Researcher: The target is the GyrI-like domain-containing protein from Morganella morganii.

Target sequence: MAFQAELTELPEIQLAGSHHYHRKNLSDWQTENRQFRREFWTLFFKEVDVIPADLYAVHAPYESTADDISYAYTTAVIPSVLSPEGLRRASLTPVTLPGGSYLRITIDPATLKELPGDYHNIIHAAYSGTLAEMNLLRRRGPDIEHYKLLSADRHDDFIANGMQYVEEINYYIPVML

Starting binder: GRVEVYPMPNFGDLTPSEQGQVYFQMWALELTPTGPIKDEDDKLVVYARDPDGNRKRVTFDRETRLLKVEELD

Predicted complex (target, then binder):
Amino acid sequence: MAFQAELTELPEIQLAGSHHYHRKNLSDWQTENRQFRREFWTLFFKEVDVIPADLYAVHAPYESTADDISYAYTTAVIPSVLSPEGLRRASLTPVTLPGGSYLRITIDPATLKELPGDYHNIIHAAYSGTLAEMNLLRRRGPDIEHYKLLSADRHDDFIANGMQYVEEINYYIPVML
Amino acid sequence: GRVEVYPMPNFGDLTPSEQGQVYFQMWALELTPTGPIKDEDDKLVVYARDPDGNRKRVTFDRETRLLKVEELD
Repeated sequence: MAFQAELTELPEIQLAGSHHYHRKNLSDWQTENRQFRREFWTLFFKEVDVIPADLYAVHAPYESTADDISYAYTTAVIPSVLSPEGLRRASLTPVTLPGGSYLRITIDPATLKELPGDYHNIIHAAYSGTLAEMNLLRRRGPDIEHYKLLSADRHDDFIANGMQYVEEINYYIPVML
Repeated sequence: GRVEVYPMPNFGDLTPSEQGQVYFQMWALELTPTGPIKDEDDKLVVYARDPDGNRKRVTFDRETRLLKVEELD
């Protein structure tokens, strides 16, 4: 099983999003992130009844120690998908993704169904293996997941079955060149 | 150009998912692994570097599932 990777440059990207902070207890993070995403979409779809074409999930280490692993999870969209007032009512605030060098891993959603175990753990193993093999070091900064979604009228099952709406996944790891 | 990316090989009793858990914790500590997971004296060891290039030795205890990070010269 293989993914495709490529060194790339990203510009600085301005988004609108909301943040959820995790502390300790790795097993709860997936459950908390699912609830956080459900809340995000509930507020978002009060403002517009269209699935956005671009969705960002941003992961940043946040004051972690060996005894107390913490990270920030951010869900964000392109700001123009809502009016400025809509952004405020959906509790979305500015999010800036740093420009610079990234290792981009492109993931076919259909391929993910065939992988054993949890998606994020598998992705971290694949990225870590690639970084080690290429002798690349992680630069400080967030990991960026970019989902290209089928842009359509909101479907009632999107919140529960969002992967059916995913056309492409790109996972970006900040690296030093 | 594009390259193929493979999960790290299984090591001992670790599944790809378990390997990913070790690497996820390393990611949270801002550590980049520089080699494969090795079995040393009933512990799993991964050598790593931080973003400043400092070398680290990461040890994972299978029973407690805790990481220890040791600075290297």

All structures and effects on binding here are computed, and none has been measured.

What happens with alanine 28 to leucine and threonine 32 to serine? The binder's helical Ala28 rests on target Ile69, while its loop residue Thr32 touches target Leu131 and Leu137 and hydrogen-bonds to the Arg138 backbone.

Modeller: The pair is predicted to impair binding severely. No reliable placement emerges. Leucine may be too bulky, or threonine's methyl may be missed.

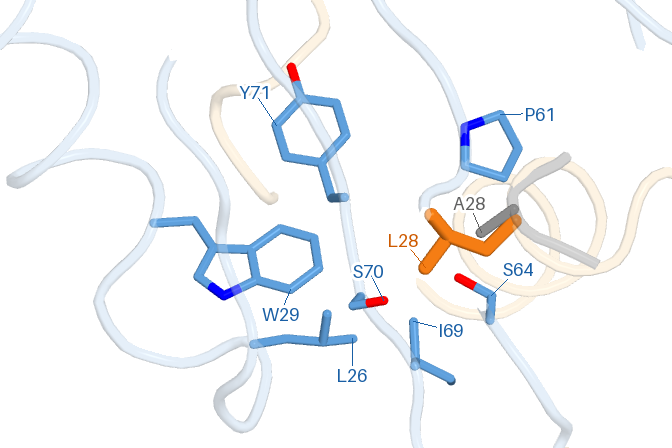
Alanine 28 to leucine near target Pro61 and Ile69, with the old side chain gray, the new one orange and target residues blue. Only one of the repeated predictions is pictured each time, with dashes for its possible hydrogen bonds; some don't hold up in repeat predictions, and the text doesn't count them.

Researcher: And alanine 28 to leucine with tyrosine 23 to phenylalanine? Tyr23, in the same binder helix, lies against target His124, Ala125 and Ser128.

Modeller: This mutant ranks far lower, again without a dependable pose. The shared leucine is a suspect, though losing tyrosine's hydroxyl could also matter.

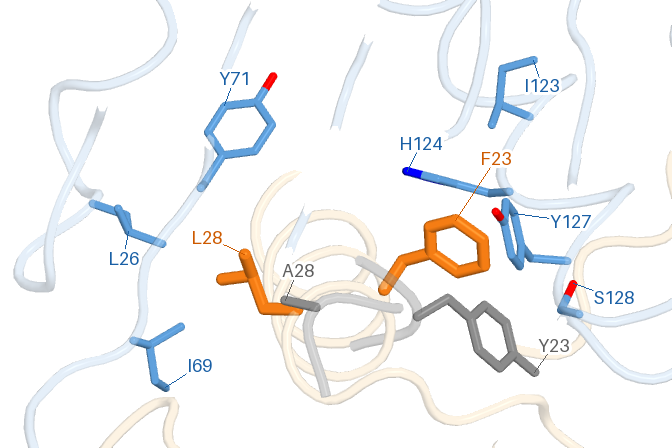
Alanine 28 to leucine and tyrosine 23 to phenylalanine, with target Ile69, His124 and Ser128.

Researcher: What about glutamate 4 to aspartate and threonine 32 to alanine? Glu4, in the binder's first strand, contacts target Ala2.

Modeller: They are computed to be unfavorable. The binder shifts. Asp4 adds a hydrogen bond to target Gln4, but Ala32 only grazes target Arg138, so losing threonine's packing and hydrogen bond may outweigh that gain.

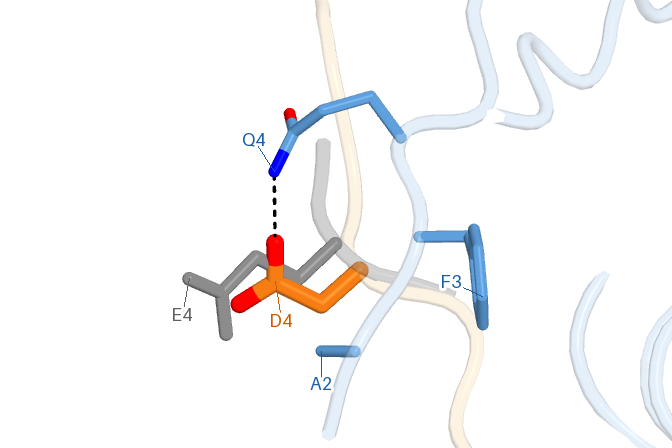
Glutamate 4 to aspartate beside target Ala2, Phe3 and Gln4.

Researcher: Take glycine 20 to alanine and alanine 28 to serine. The binder's helical Gly20 brushes target Asn121, His124 and Ala125.

Modeller: Affinity is expected to fall. Ala20 scarcely reaches target His124, and binder Val5 loses packing on target Phe3 and Ala5. Ser28 still meets target Ile69, a greasy partner that may suit a hydroxyl poorly.

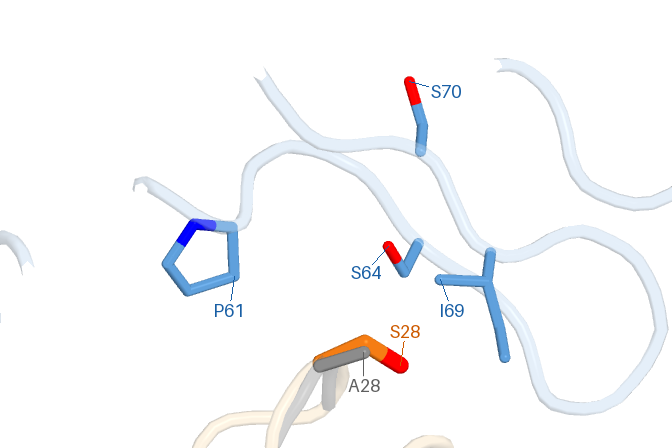
Alanine 28 to serine near target Pro61 and Ile69.

Researcher: How do valine 3 to proline, glutamate 30 to arginine and glycine 35 to alanine fare? Binder Val3 pairs backbones with target Ala5. In the binder's loop, Glu30 touches target Pro61 and Gly35 has no steady partner.

Modeller: They are predicted to destabilize the complex. The binder sits differently, with Pro3 detached, Ala35 skimming target Leu137 and Arg30 near target Arg140. Proline's missing backbone NH and repulsion between the arginines are both plausible causes.

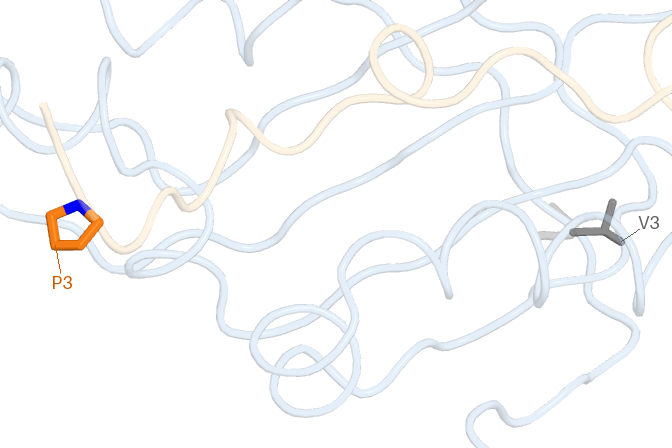
Valine 3 to proline, with the old binder overlaid on the new pose and no target residue close enough to draw.

Researcher: Consider phenylalanine 11 to isoleucine, glutamate 30 to tyrosine and leucine 31 to isoleucine. Of these binder loop residues, only Glu30 has a steady contact, with target Pro61.

Modeller: The mutant ranks far higher and becomes the parent, carrying all three edits. Tyr30 packs against target Pro61, Arg138 and Arg140 and hydrogen-bonds to the Gly141 backbone. Ile31's backbone bonds to target Tyr127, while Ile11 stays unengaged. An aromatic ring suits proline and arginine surfaces, so tyrosine probably contributes, though its effect isn't isolated.

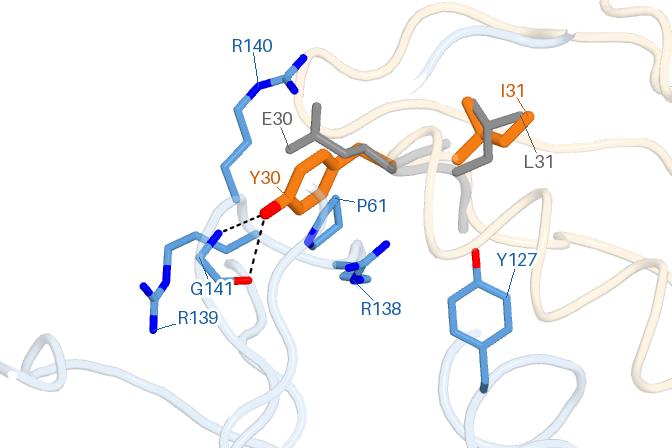
Glutamate 30 to tyrosine and leucine 31 to isoleucine, with target Pro61, Tyr127, Arg138 and Arg140.

Researcher: From there, what of tyrosine 30 to glycine, threonine 32 to aspartate and arginine 49 to lysine? Besides those Tyr30 contacts, the parent has Thr32 on target Leu131 and strand residue Arg49 on target Leu137.

Modeller: The combination is expected to reduce affinity. In a different pose, Gly30's backbone bonds to target Arg140, Asp32 forms a salt bridge with it, and Lys49 comes free. These polar links apparently cannot replace the lost packing.

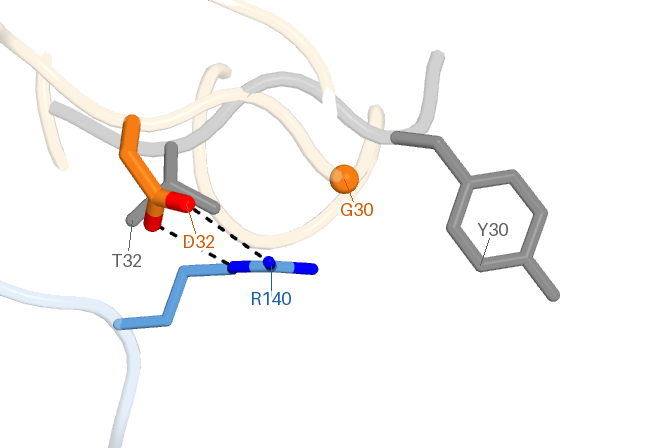
Tyrosine 30 to glycine and threonine 32 to aspartate near target Arg140, with the old binder overlaid on the new pose.

Researcher: And tyrosine 6 to histidine with proline 7 to leucine? Just past the binder's first strand, Tyr6 contacts target Met1 and Ala2, and Pro7 contacts target Ile122.

Modeller: Predicted binding weakens. Both new residues move toward target Met163, and binder Val3 loses its backbone pairing with target Ala5. The original pair may help hold the strand in place.

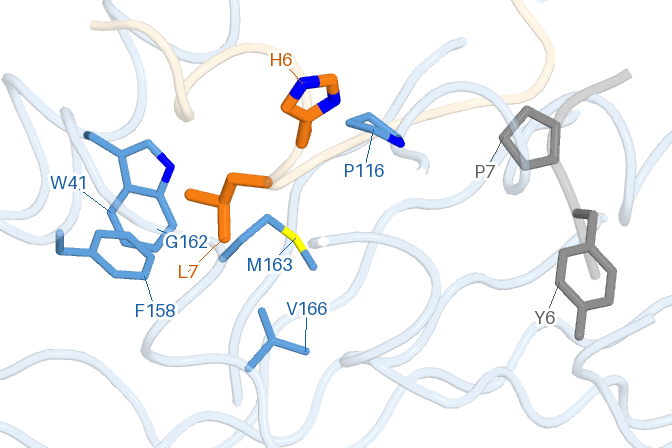
Tyrosine 6 to histidine and proline 7 to leucine near target Phe158 and Met163, with the old binder overlaid on the new pose.

Researcher: What about valine 5 to alanine and arginine 49 to isoleucine? Binder Val5 pairs backbones with target Phe3 and nestles against Ile122, Ala125, Ala126 and Thr130; binder Arg49 touches target Leu137.

Modeller: This ranks below the parent. Ile49 keeps that contact, but the pose shifts and the new alanine has no steady partner. It is probably too small to anchor the strand against the target helix.

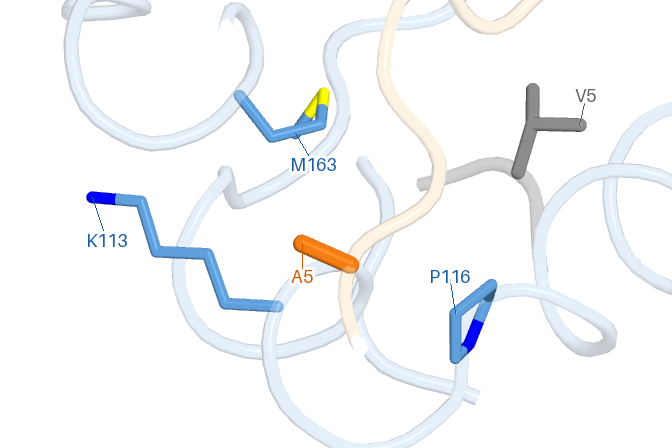
Valine 5 to alanine near target Pro116 and Met163, with the old binder overlaid on the new pose.

Researcher: Suppose valine 5 to alanine comes with phenylalanine 24 to leucine. The binder's helical Phe24 meets target Leu26, Ile69 and Tyr71.

Modeller: That is computed to be unfavorable too. Leu24 retains only target Ile69, and the alanine drifts to target Tyr147. Both smaller side chains may underfill their sites.

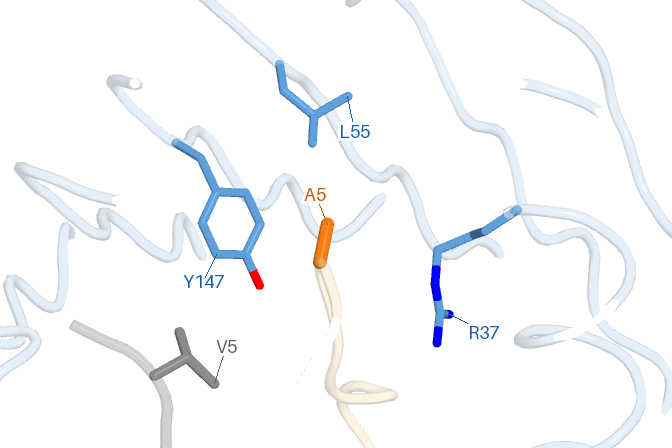
Valine 5 to alanine near target Leu55 and Tyr147, with the old binder overlaid on the new pose.

Researcher: How about arginine 2 to proline, arginine 49 to lysine and aspartate 50 to alanine? Binder Arg2 forms a salt bridge with target Glu6. Binder Arg49 rests on target Leu137, which Asp50 grazes.

Modeller: They are predicted to impair binding. Lys49 and Ala50 keep similar contacts, but Pro2 detaches and binder Val3 unpairs as the pose shifts. The salt bridge may secure the strand's end.

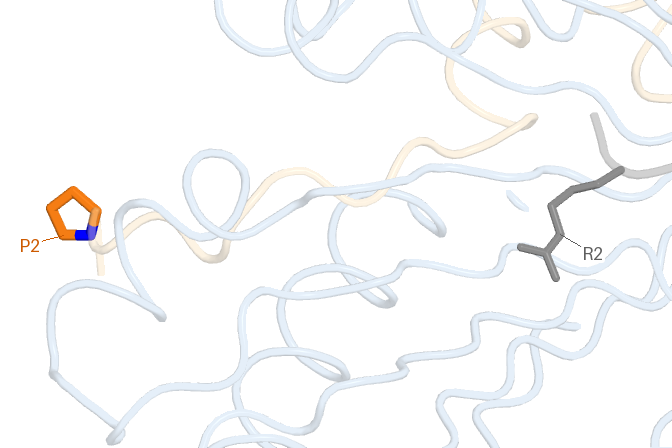
Arginine 2 to proline, with the old binder overlaid on the new pose and no target residue within drawing range.

Researcher: What do glycine 20 to methionine and aspartate 52 to glutamate do? In the parent, Gly20 brushes target His124, and loop residue Asp52 has no steady partner.

Modeller: Together they are predicted to stabilize the complex, and this mutant becomes the parent. Met20 packs against target His124, and Glu52 forms a salt bridge with target Arg140. Extra reach may explain both, since alanine at 20 hardly made contact, but the credit can't be divided.

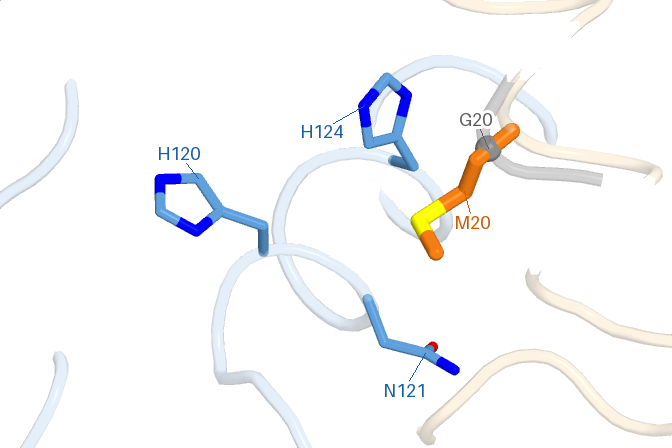
Glycine 20 to methionine beside target His120, Asn121 and His124.

Researcher: Take arginine 2 to histidine, glycine 53 to arginine and leucine 66 to tyrosine. Binder Arg2 bridges to target Glu6, though near the like-charged Arg104. Binder strand residues Gly53 and Leu66 skim target Leu137 and Asp67, respectively.

Modeller: The mutant ranks lower. Arg53 packs on target Leu137 and bonds to the Leu177 backbone, but His2 and Tyr66 find no steady partners. The binder shifts and its Val3 unpairs again, suggesting that histidine, like proline, cannot replace the salt bridge.

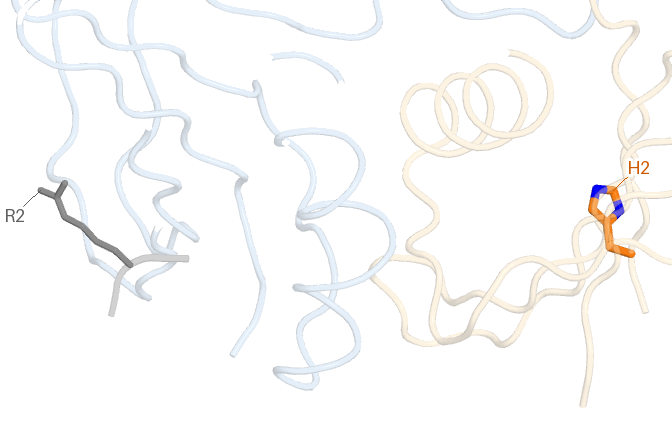
Arginine 2 to histidine, with the old binder overlaid on the new pose and no target residue near enough to show.

Researcher: And tryptophan 27 to tyrosine, tyrosine 30 to glutamate and proline 51 to glutamate? The binder's helical Trp27 sits among target His59, Ala60, Pro61, Tyr71, Tyr127 and Arg138 and hydrogen-bonds to Asp143. Binder Tyr30 covers target Pro61 and Arg138 through Arg140, and binder Pro51 touches target Arg140 and Met176.

Modeller: Expected affinity drops sharply. With no trustworthy pose, the cause is uncertain, but tyrosine may not reproduce the indole's fit, and the glutamates give up ring packing.

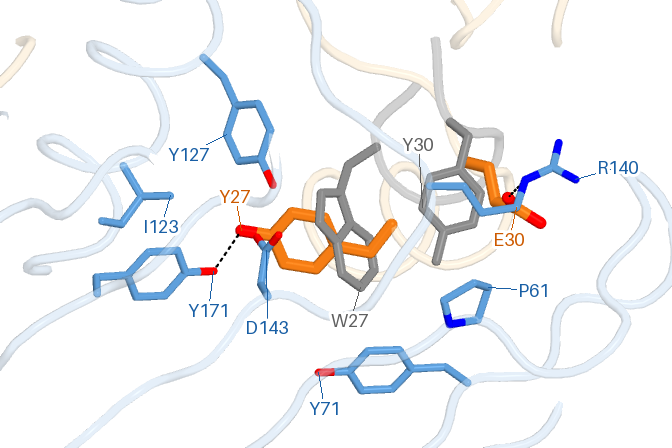
Tryptophan 27 to tyrosine and tyrosine 30 to glutamate, with target Pro61, Tyr71, Arg140 and Asp143.

Researcher: What about glutamate 4 to asparagine, tyrosine 6 to phenylalanine and threonine 32 to glutamate? The parent's Glu4 touches target Ala2, and its Tyr6 touches target Met1 and Ala2. Its Thr32 meets target Leu131, Leu137 and the Arg138 backbone.

Modeller: They are computed to be strongly unfavorable. Asn4 gains a hydrogen bond to target Gln4, Phe6 loses target Met1, and Glu32 makes only glancing contacts. A charge probably sits poorly beside those leucines.

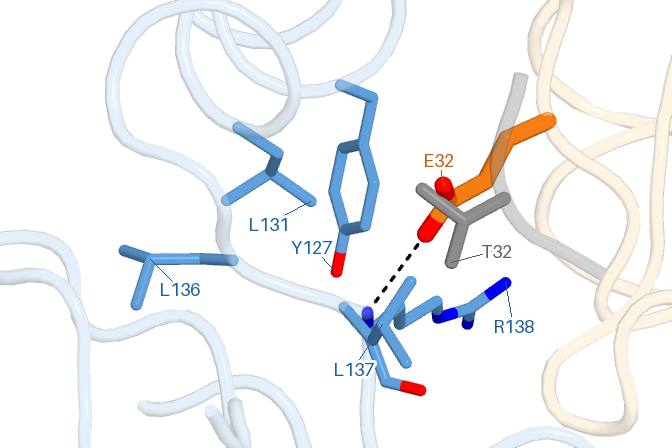
Threonine 32 to glutamate near target Leu131, Leu137 and Arg138.

Researcher: Then glycine 1 to aspartate, glutamine 25 to methionine and threonine 32 to valine? Binder Gly1 skims target Ala5 through Leu7, its helical Gln25 touches target Ile69, and its Thr32 sits as before.

Modeller: These are predicted to destabilize the complex. Asp1 stays peripheral and Met25 keeps target Ile69. Val32 packs on target Tyr127 and Arg138 without the hydrogen bond, hinting that threonine's shape alone is insufficient.

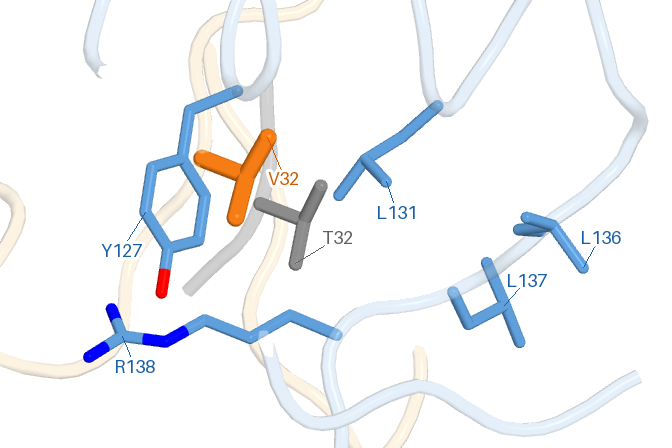
Threonine 32 to valine near target Tyr127, Leu131 and Arg138.

Researcher: And alanine 28 to leucine with glycine 53 to arginine? The parent's Ala28 rests on target Ile69, and its Gly53 brushes target Leu137.

Modeller: The mutant ranks below the parent. Arg53 packs on target Leu137, but Leu28 leaves target Ile69, the pose shifts and the strand contacts loosen. This again suggests little room at 28.

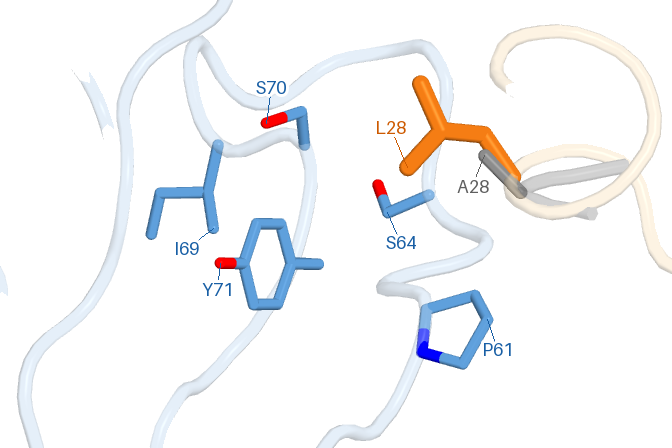
Alanine 28 to leucine among target Pro61, Ile69 and Tyr71.

Researcher: Which design ranks highest overall?

Modeller: The one carrying Ile11, Met20, Tyr30, Ile31 and Glu52. It ranks far above the start, with a confidently predicted interface.

Final binder: GRVEVYPMPNIGDLTPSEQMQVYFQMWALYITPTGPIKDEDDKLVVYARDPEGNRKRVTFDRETRLLKVEELD

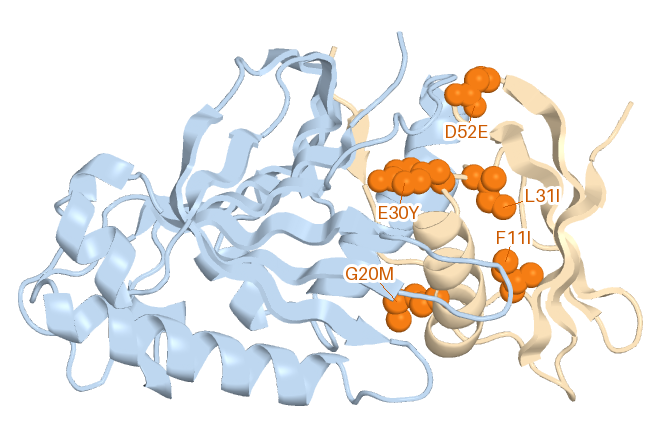
The final complex, with the target pale blue, the binder pale orange and side chains that differ from the start as orange spheres.

Researcher: What does this target want from a binder?

Modeller: The predictions favor a binder strand paired with target Phe3 and Ala5, held by Arg2's salt bridge and Val5's hydrophobic packing, with Tyr6 and Pro7 following. In the binder's helix, they favor aromatic Phe24, a large Trp27 bonded to target Asp143, a small Ala28 against target Ile69 and a long Met20 reaching target His124. In its loops, they favor aromatic Tyr30 and acidic Glu52 beside target Arg140, and Thr32 for both packing and hydrogen bonding.

They disfavor proline at binder positions 2 or 3, shrinking 5, 24 or 27, bulk or polarity at 28, and charge at 30 or 32. Since every mutant combines edits, each single-position preference remains an inference.